Side-chain swaps in a minibinder against an Actinomycetes acyl-CoA thioesterase

The starting design, a 78-residue minibinder, lay along a strand of the acyl-CoA thioesterase and set a helix against a neighbouring loop and helix.

Target sequence: MAFEAQIPMRWGDMDTYGHINNAVFVTYLEQARVAAFASRPTDQTGNRMLSSGIVVVEHTIRYRRQVPFSSTPLRAVLWIGEVKSASYTTHYELWNDSAQPPELAATASTILAPINFETGRPRRLTPEEREYLLSFTAPEGSD

Starting design: GPPEAAAKLKAFFARMKEDYREELARRFRLSPDNALSVEDDGNRVTIRYRDVKTGRDVTLTVVLDDDGRIAQLRVVYQ

Here is the predicted structure of the unmutated complex.
Amino acid sequence: MAFEAQIPMRWGDMDTYGHINNAVFVTYLEQARVAAFASRPTDQTGNRMLSSGIVVVEHTIRYRRQVPFSSTPLRAVLWIGEVKSASYTTHYELWNDSAQPPELAATASTILAPINFETGRPRRLTPEEREYLLSFTAPEGSD
Amino acid sequence: GPPEAAAKLKAFFARMKEDYREELARRFRLSPDNALSVEDDGNRVTIRYRDVKTGRDVTLTVVLDDDGRIAQLRVVYQ
Repeated sequence: MAFEAQIPMRWGDMDTYGHINNAVFVTYLEQARVAAFASRPTDQTGNRMLSSGIVVVEHTIRYRRQVPFSSTPLRAVLWIGEVKSASYTTHYELWNDSAQPPELAATASTILAPINFETGRPRRLTPEEREYLLSFTAPEGSD
Repeated sequence: GPPEAAAKLKAFFARMKEDYREELARRFRLSPDNALSVEDDGNRVTIRYRDVKTGRDVTLTVVLDDDGRIAQLRVVYQ
């Protein structure tokens, strides 16, 4: 099931015309990931899956509509697409819910890779990490 | 970095709305000083640079709309 989060807009995110500056959206993607993966499991030693040693490999963002600044948060819809042995892709839709009807403001993807904390080199996802990631399925009608 | 890359980045920045240019430069730590190459194919501008904080090469690909705002952004960390 896709994850849904409310991402507050900050006053400082606004351009001189009252719209959210598009370059800020990378920060919103990070906030969405933090919210989505807050529920990640821990093992008996207290280590959370995907906690340390995750690096961003790539962001891709397509901006569909400008977003006016609003006290209404952006609605982030997040799911996992491809899960490879040593990387995974997070997909996002960012919705402007202050619009009537709500407007899809942006679509995005982030490729993430786990690393070995001590060596800094790529590591494989564990079967448990893979299973957890695959639980975040696409919303109906998305590709 | 190379003077040609610096000049091309300045030309690209001149096409962007000021707020967008400033935020992009700040957020990605990009300046004419650390640009390694800039390629403009008439639609997409691809900038390779070295992030001074991390020492990693980064490739930004940017498409602007007619108002000089960012329409698409791709970031690849080496």

The binder's fourth strand paired backbone to backbone with the target, joining binder Ala71, Leu73, Val75 and Tyr77 to target Tyr63, Ile61, His59 and Val57, respectively. Its second helix presented Asp19, Tyr20, Glu23 and Arg27 to a patch between target Asp15 and Thr27. All structures and changes in binding came from computation, and none was measured. Each design was compared with its parent, the best design up to that point.

(1) With R27Y in the second helix, the target was predicted to find the binder a tighter partner. Arginine had hydrogen-bonded to target Thr27 and the Ala23 backbone; tyrosine gave up these bonds and kept the contact with target Val24. A ring may suit this partly nonpolar surface, although the contacts did not clearly explain the gain. This design became the parent.

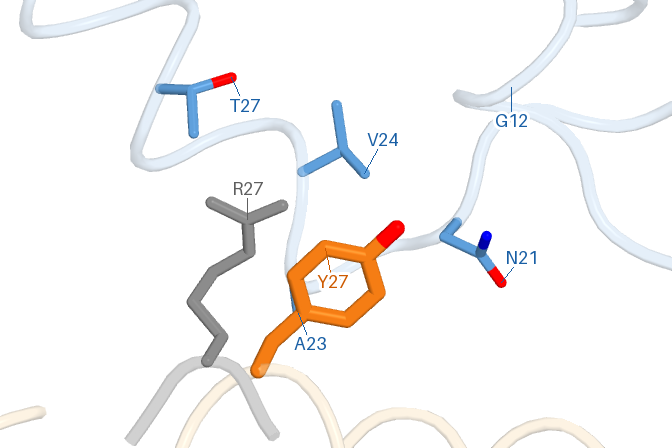
R27Y near target Ala23, Val24 and Thr27, with the old side chain gray, the new one orange and target residues blue. Dashes in these pictures mark polar contacts in a single prediction; a bond that most other predictions lack is treated as absent in the text.

(2) Predicted affinity for Y27W with Y77I was compromised. Tryptophan spread across target Ala23, Val24 and Thr27, while isoleucine, on the fourth strand, kept the backbone pairing with target Val57 but lost tyrosine's contact with Val56. That loss or the larger ring could have been responsible. Neither swap was kept.

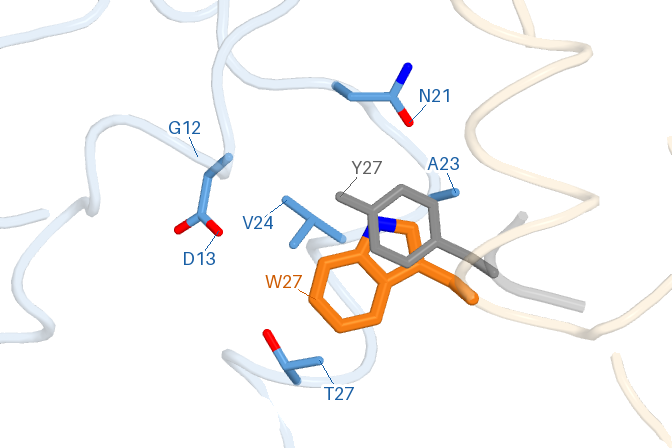
Y27W beside target Ala23, Val24 and Thr27.

(3) R69K tied with the parent in predicted binding. In the loop before the fourth strand, arginine had rested against target Gln66, which lysine only grazed. That contact apparently contributed little, and the parent was retained.

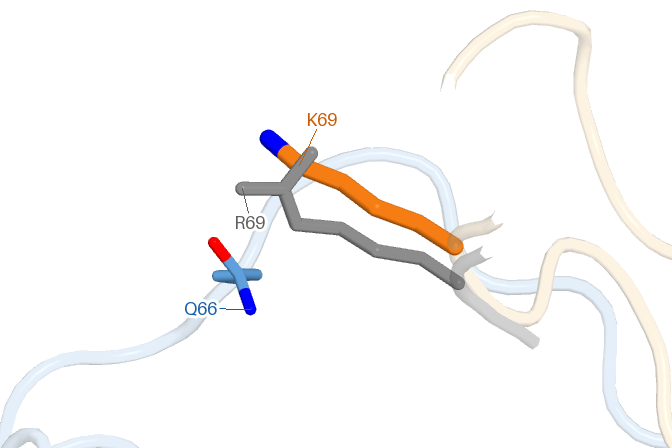
R69K beside target Gln66.

(4) For Q72E, the computed binding outlook was neutral. Glutamate replaced this strand position's hydrogen bond to target Arg62 with a salt bridge. Charge pairs often gain little because both partners must shed water, which may have applied here. The swap was not kept.

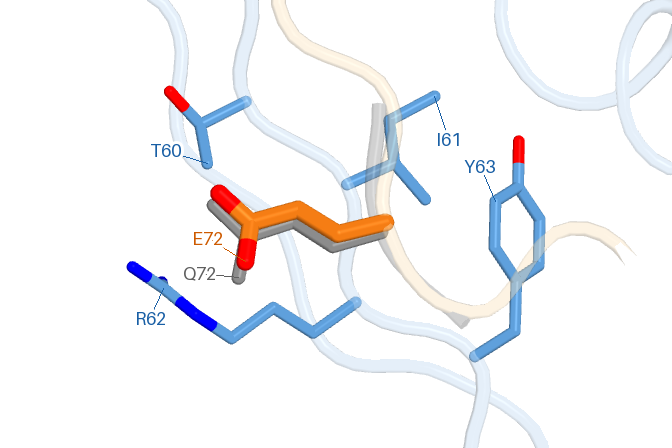
Q72E beside target Arg62.

(5) Given Y20I and A71D, the binder was predicted to be an essentially unchanged partner. Isoleucine in the helix only brushed target Asn21 and Asn22, much as tyrosine had brushed Asn22. Aspartate preserved the pairing with target Tyr63, which uses backbone atoms. The parent stood.

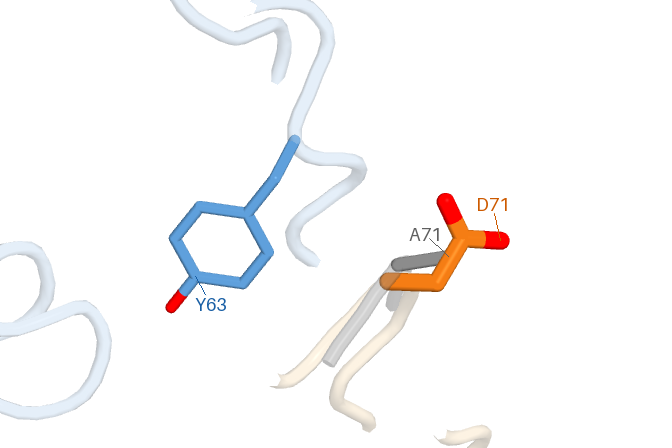
A71D beside target Tyr63.

(6) Modelled affinity for Y77H was about unaltered. Like tyrosine, histidine lay against target Val56 and paired with the Val57 backbone, suggesting that a smaller ring could serve at this end of the strand. Tyr77 stayed.

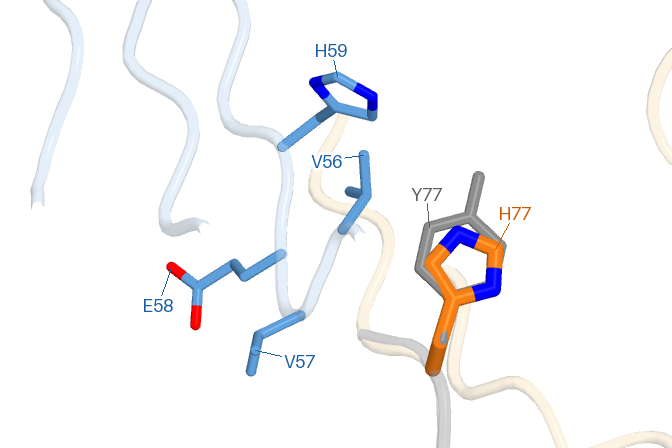
Y77H beside target Val56 and Val57.

(7) Y20Q held the advantage over the parent in predicted binding. Glutamine settled against target Asn22, which tyrosine had scarcely reached, and a flexible amide may fit this polar spot better than a ring. Elsewhere, binder Glu23 gained contact with target Val24, Arg69 hydrogen-bonded to target Gln66, and Tyr27 shifted from target Val24 to Val26. This design became the parent.

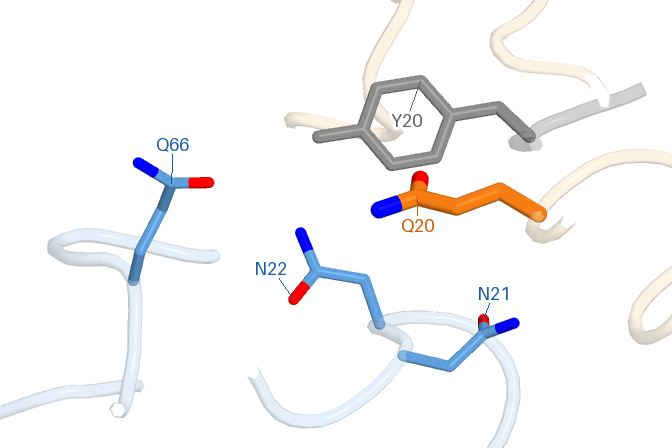
Y20Q near target Asn21, Asn22 and Gln66.

(8) The predicted binding outlook for V75S was negative. Serine maintained the backbone pairing with target His59 but lost valine's packing against that residue. A small polar side chain probably covered it less well, and serine also favors strands less than valine does. The swap was dropped.

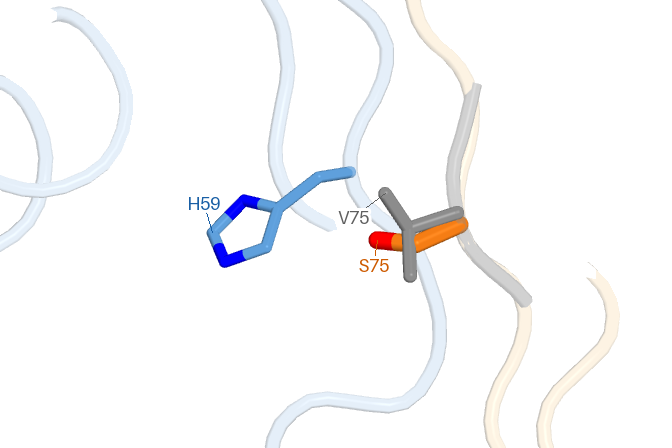
V75S beside target His59.

(9) With Y27R, the target was predicted to find the binder much the same partner. Tyrosine had lain against target Val26 and Thr27; the restored arginine touched Val24 and Val26 and again hydrogen-bonded to Thr27 and the Ala23 backbone. Tyrosine's earlier advantage thus seemed to depend on context, since it was not evident with binder Gln20 present. Tyr27 was retained.

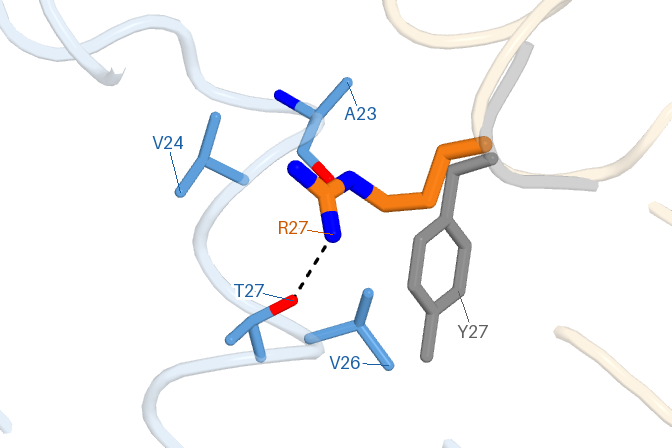
Y27R among target Ala23, Val24, Val26 and Thr27.

(10) Computed affinity for A71G with Y77M was reduced. Both strand positions kept their backbone pairing, to target Tyr63 and Val57 respectively, and methionine still touched target Val56, so the contacts offered no explanation. Glycine may have loosened the strand, or a ring may be preferable at position 77. Both swaps were discarded.

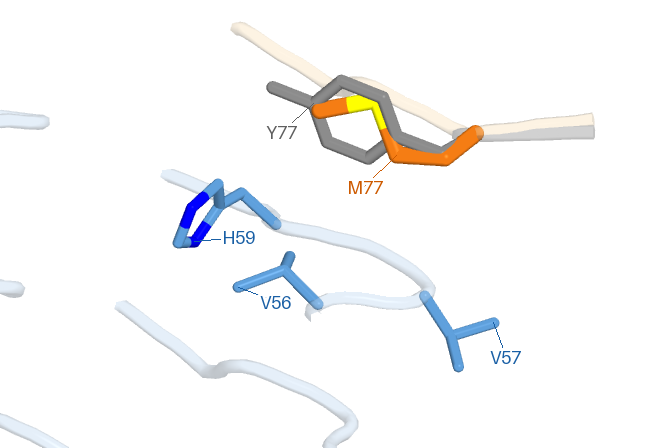
Y77M beside target Val56 and Val57.

(11) L73Y with V75Y, set against the parent, left the parent far ahead in predicted binding. The strand pairing survived and Tyr73 still met target Ile61, but Tyr75 lost valine's packing against target His59. Binder Asp19 and Arg69 also lost hydrogen bonds to the target's Thr16 backbone and Gln66. The rings may have been too bulky and disturbed the wider fit, though neither was tested alone. They were not kept.

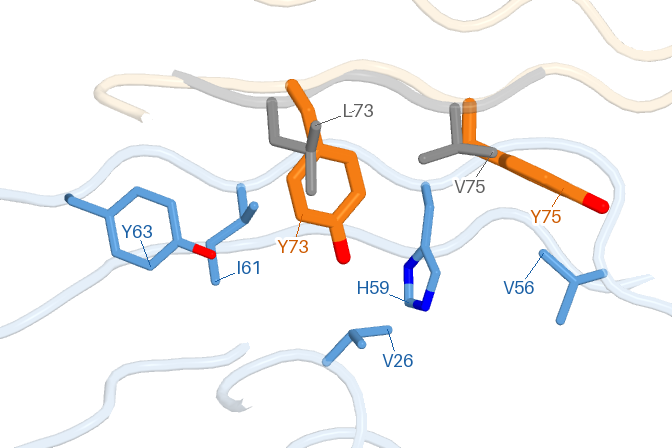
L73Y and V75Y near target His59 and Ile61.

(12) For D19E, the modelled outlook was neutral. The longer acid preserved the helix's hydrogen bonds to the target's Thr16 backbone and Asn21, and added one to the Thr16 side chain. It also remained near the like charge of target Asp15. Either acid appeared to serve, and Asp19 stayed.

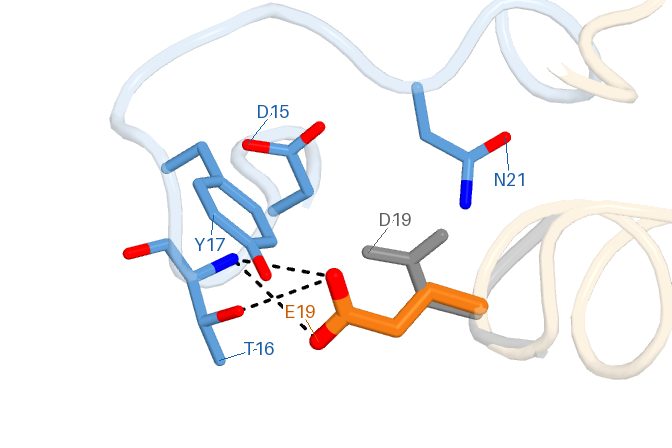
D19E among target Asp15, Thr16 and Asn21.

(13) With F28L, the binder was predicted to be a far looser partner. Both phenylalanine and leucine made only glancing contact with target Val26, yet binder Gln20 lost contact with target Asn22, and Glu23 with target Ala23 and Val24. Phe28 may therefore have held the second helix in position through the binder's own core. It was retained.

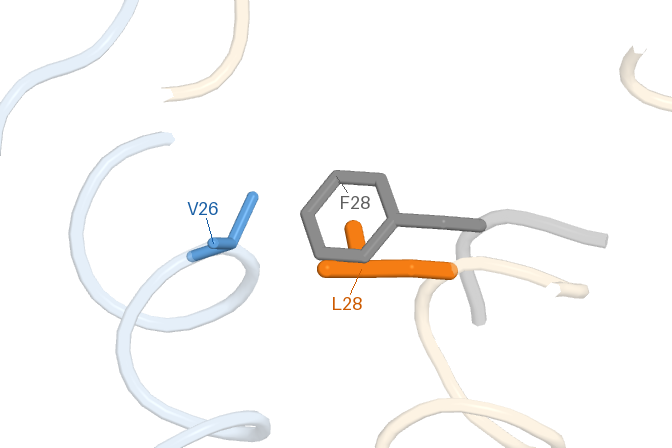
F28L near target Val26.

(14) Predicted affinity for E23R with L73A was compromised. Arginine kept the helix's contacts with target Asn21, Ala23 and Val24, adding a salt bridge to Asp13 and a hydrogen bond to the Gly12 backbone. Alanine lost leucine's packing against target Ile61, and binder Gln72 lost its hydrogen bond to target Arg62. The strand's losses may have outweighed the new bonds, but the swaps were not separated. Neither was carried forward.

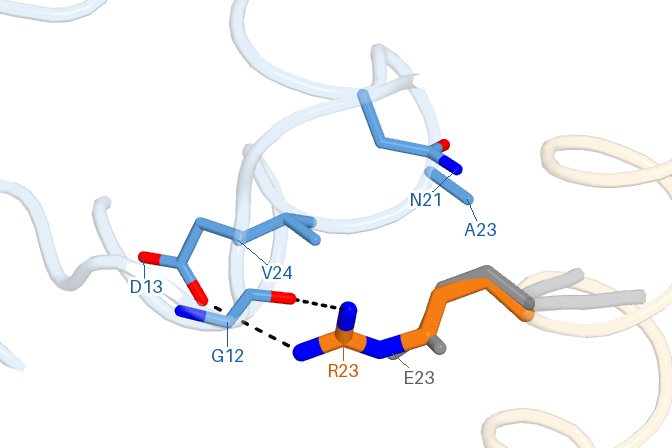
E23R near target Gly12, Asp13 and Asn21.

(15) L24A against the parent gave the predicted binding advantage to the parent. Neither side chain did more than skim target Ala23, but binder Glu23 lost contact with target Ala23 and Val24, and Ile70 with target Ala23. Like Phe28, Leu24 probably supported the residues that met the target, and it was kept.

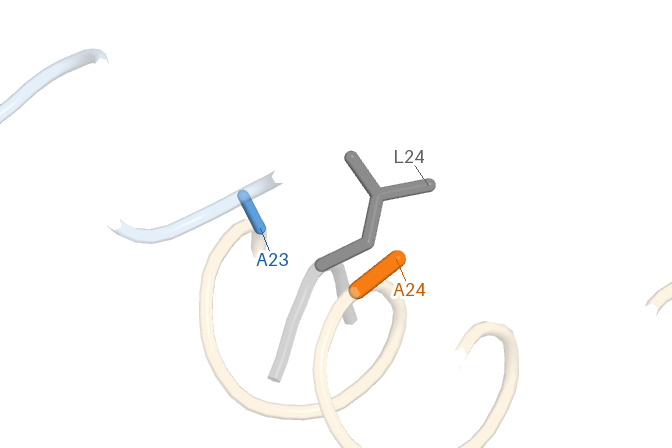
L24A near target Ala23.

(16) The computed outlook for V76N was neutral. Asparagine hydrogen-bonded to target Glu58, which valine had simply rested against, while binder Leu73 and Val75 lost their packing with target Ile61 and His59. These changes may have offset one another. The parent stood.

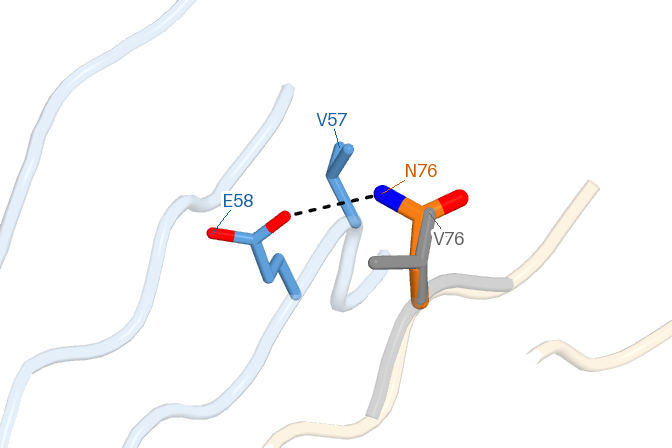
V76N beside target Glu58.

(17) Carrying D19I and L24E, the binder was predicted to be a looser partner. Isoleucine escaped the like charge of target Asp15 and touched Tyr17, but the hydrogen bonds to target Thr16 and Asn21 disappeared. Glutamate reached target Asn22 and bonded to the Ala23 backbone, while binder Gln20 and Glu23 lost contacts. Losing either the polar anchor or the leucine's support could have unsettled the helix. Both swaps were dropped.

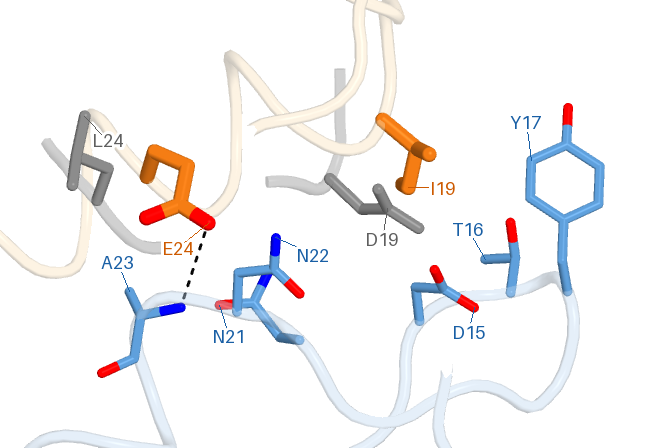
D19I and L24E near target Thr16, Tyr17, Asn21, Asn22 and Ala23.

(18) Predicted affinity for K17F with L64I was improved. In the loop before the second helix, lysine had hardly reached target Tyr17, whereas phenylalanine lay against both Tyr17 and Asp15. Position 64, on the third strand, made no persistent target contact with either side chain. The new aromatic contact was a plausible cause, although an internal effect of Ile64 could not be excluded. This design became the parent.

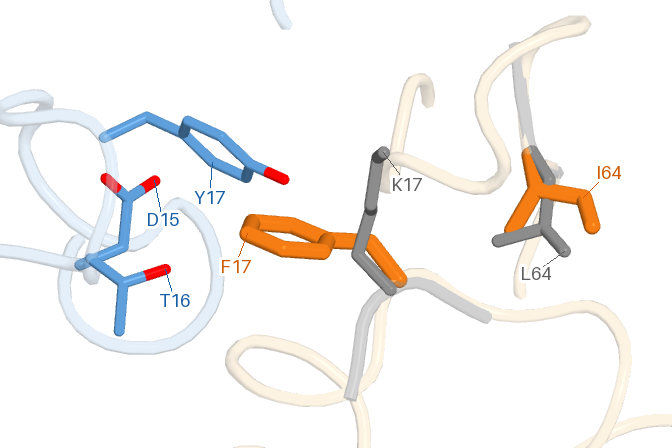
K17F and L64I, shown with target Asp15, Thr16 and Tyr17.

(19) I70L with Q72R came out about level with the parent in predicted binding. Leucine kept the loop's backbone hydrogen bond to target Asn22 and its contacts with Ala23 and Tyr63, and added packing against Asn22. Arginine replaced the hydrogen bond to target Arg62 with a nearby like charge. The effects were either small or compensating, and neither swap was kept.

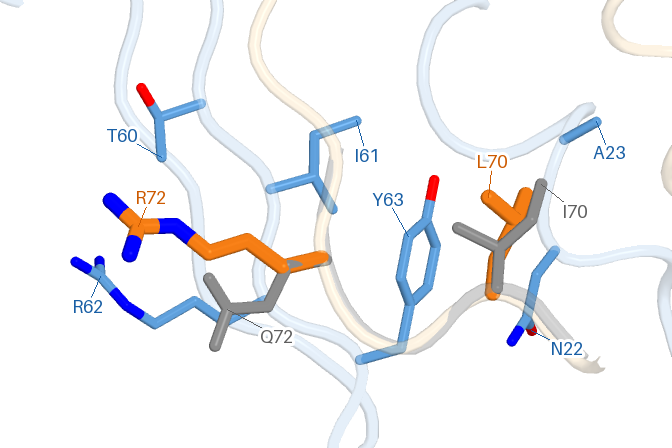
I70L and Q72R near target Asn22, Ala23, Arg62 and Tyr63.

The best design overall was design 18, carrying K17F, Y20Q, R27Y and L64I. It was predicted to bind far better than the starting design, and its interface was modelled with confidence.

Final design: GPPEAAAKLKAFFARMFEDQREELARYFRLSPDNALSVEDDGNRVTIRYRDVKTGRDVTLTVVIDDDGRIAQLRVVYQ

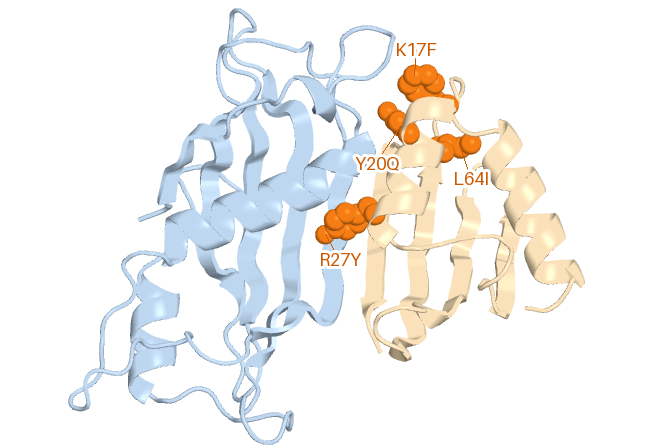
The final complex, with the target pale blue, the binder pale orange and side chains that differ from the start as orange spheres.

For this target, the predictions favored a binder strand paired with target Val57 to Tyr63 through positions 71, 73, 75 and 77. Medium-sized nonpolar side chains, Leu73 and Val75, suited target Ile61 and His59, and either tyrosine or histidine served at position 77 against target Val56. Positions 69, 72 and 76 tolerated substitution, and extra polar bonding at 72 or 76 brought no clear benefit.

On the helix side, the predictions favored glutamine at binder position 20 against target Asn22, an acid at 19 bonding to target Thr16 and Asn21, and probably an aromatic ring at 17 against target Tyr17. Glu23 and Ile70 both met target Ala23, and tyrosine at 27 was better than or comparable to arginine, depending on context. The changes to avoid were serine at 75, tyrosines at 73 and 75 together, and smaller side chains in place of Leu24 or Phe28, which mattered to predicted binding despite making little contact with the target.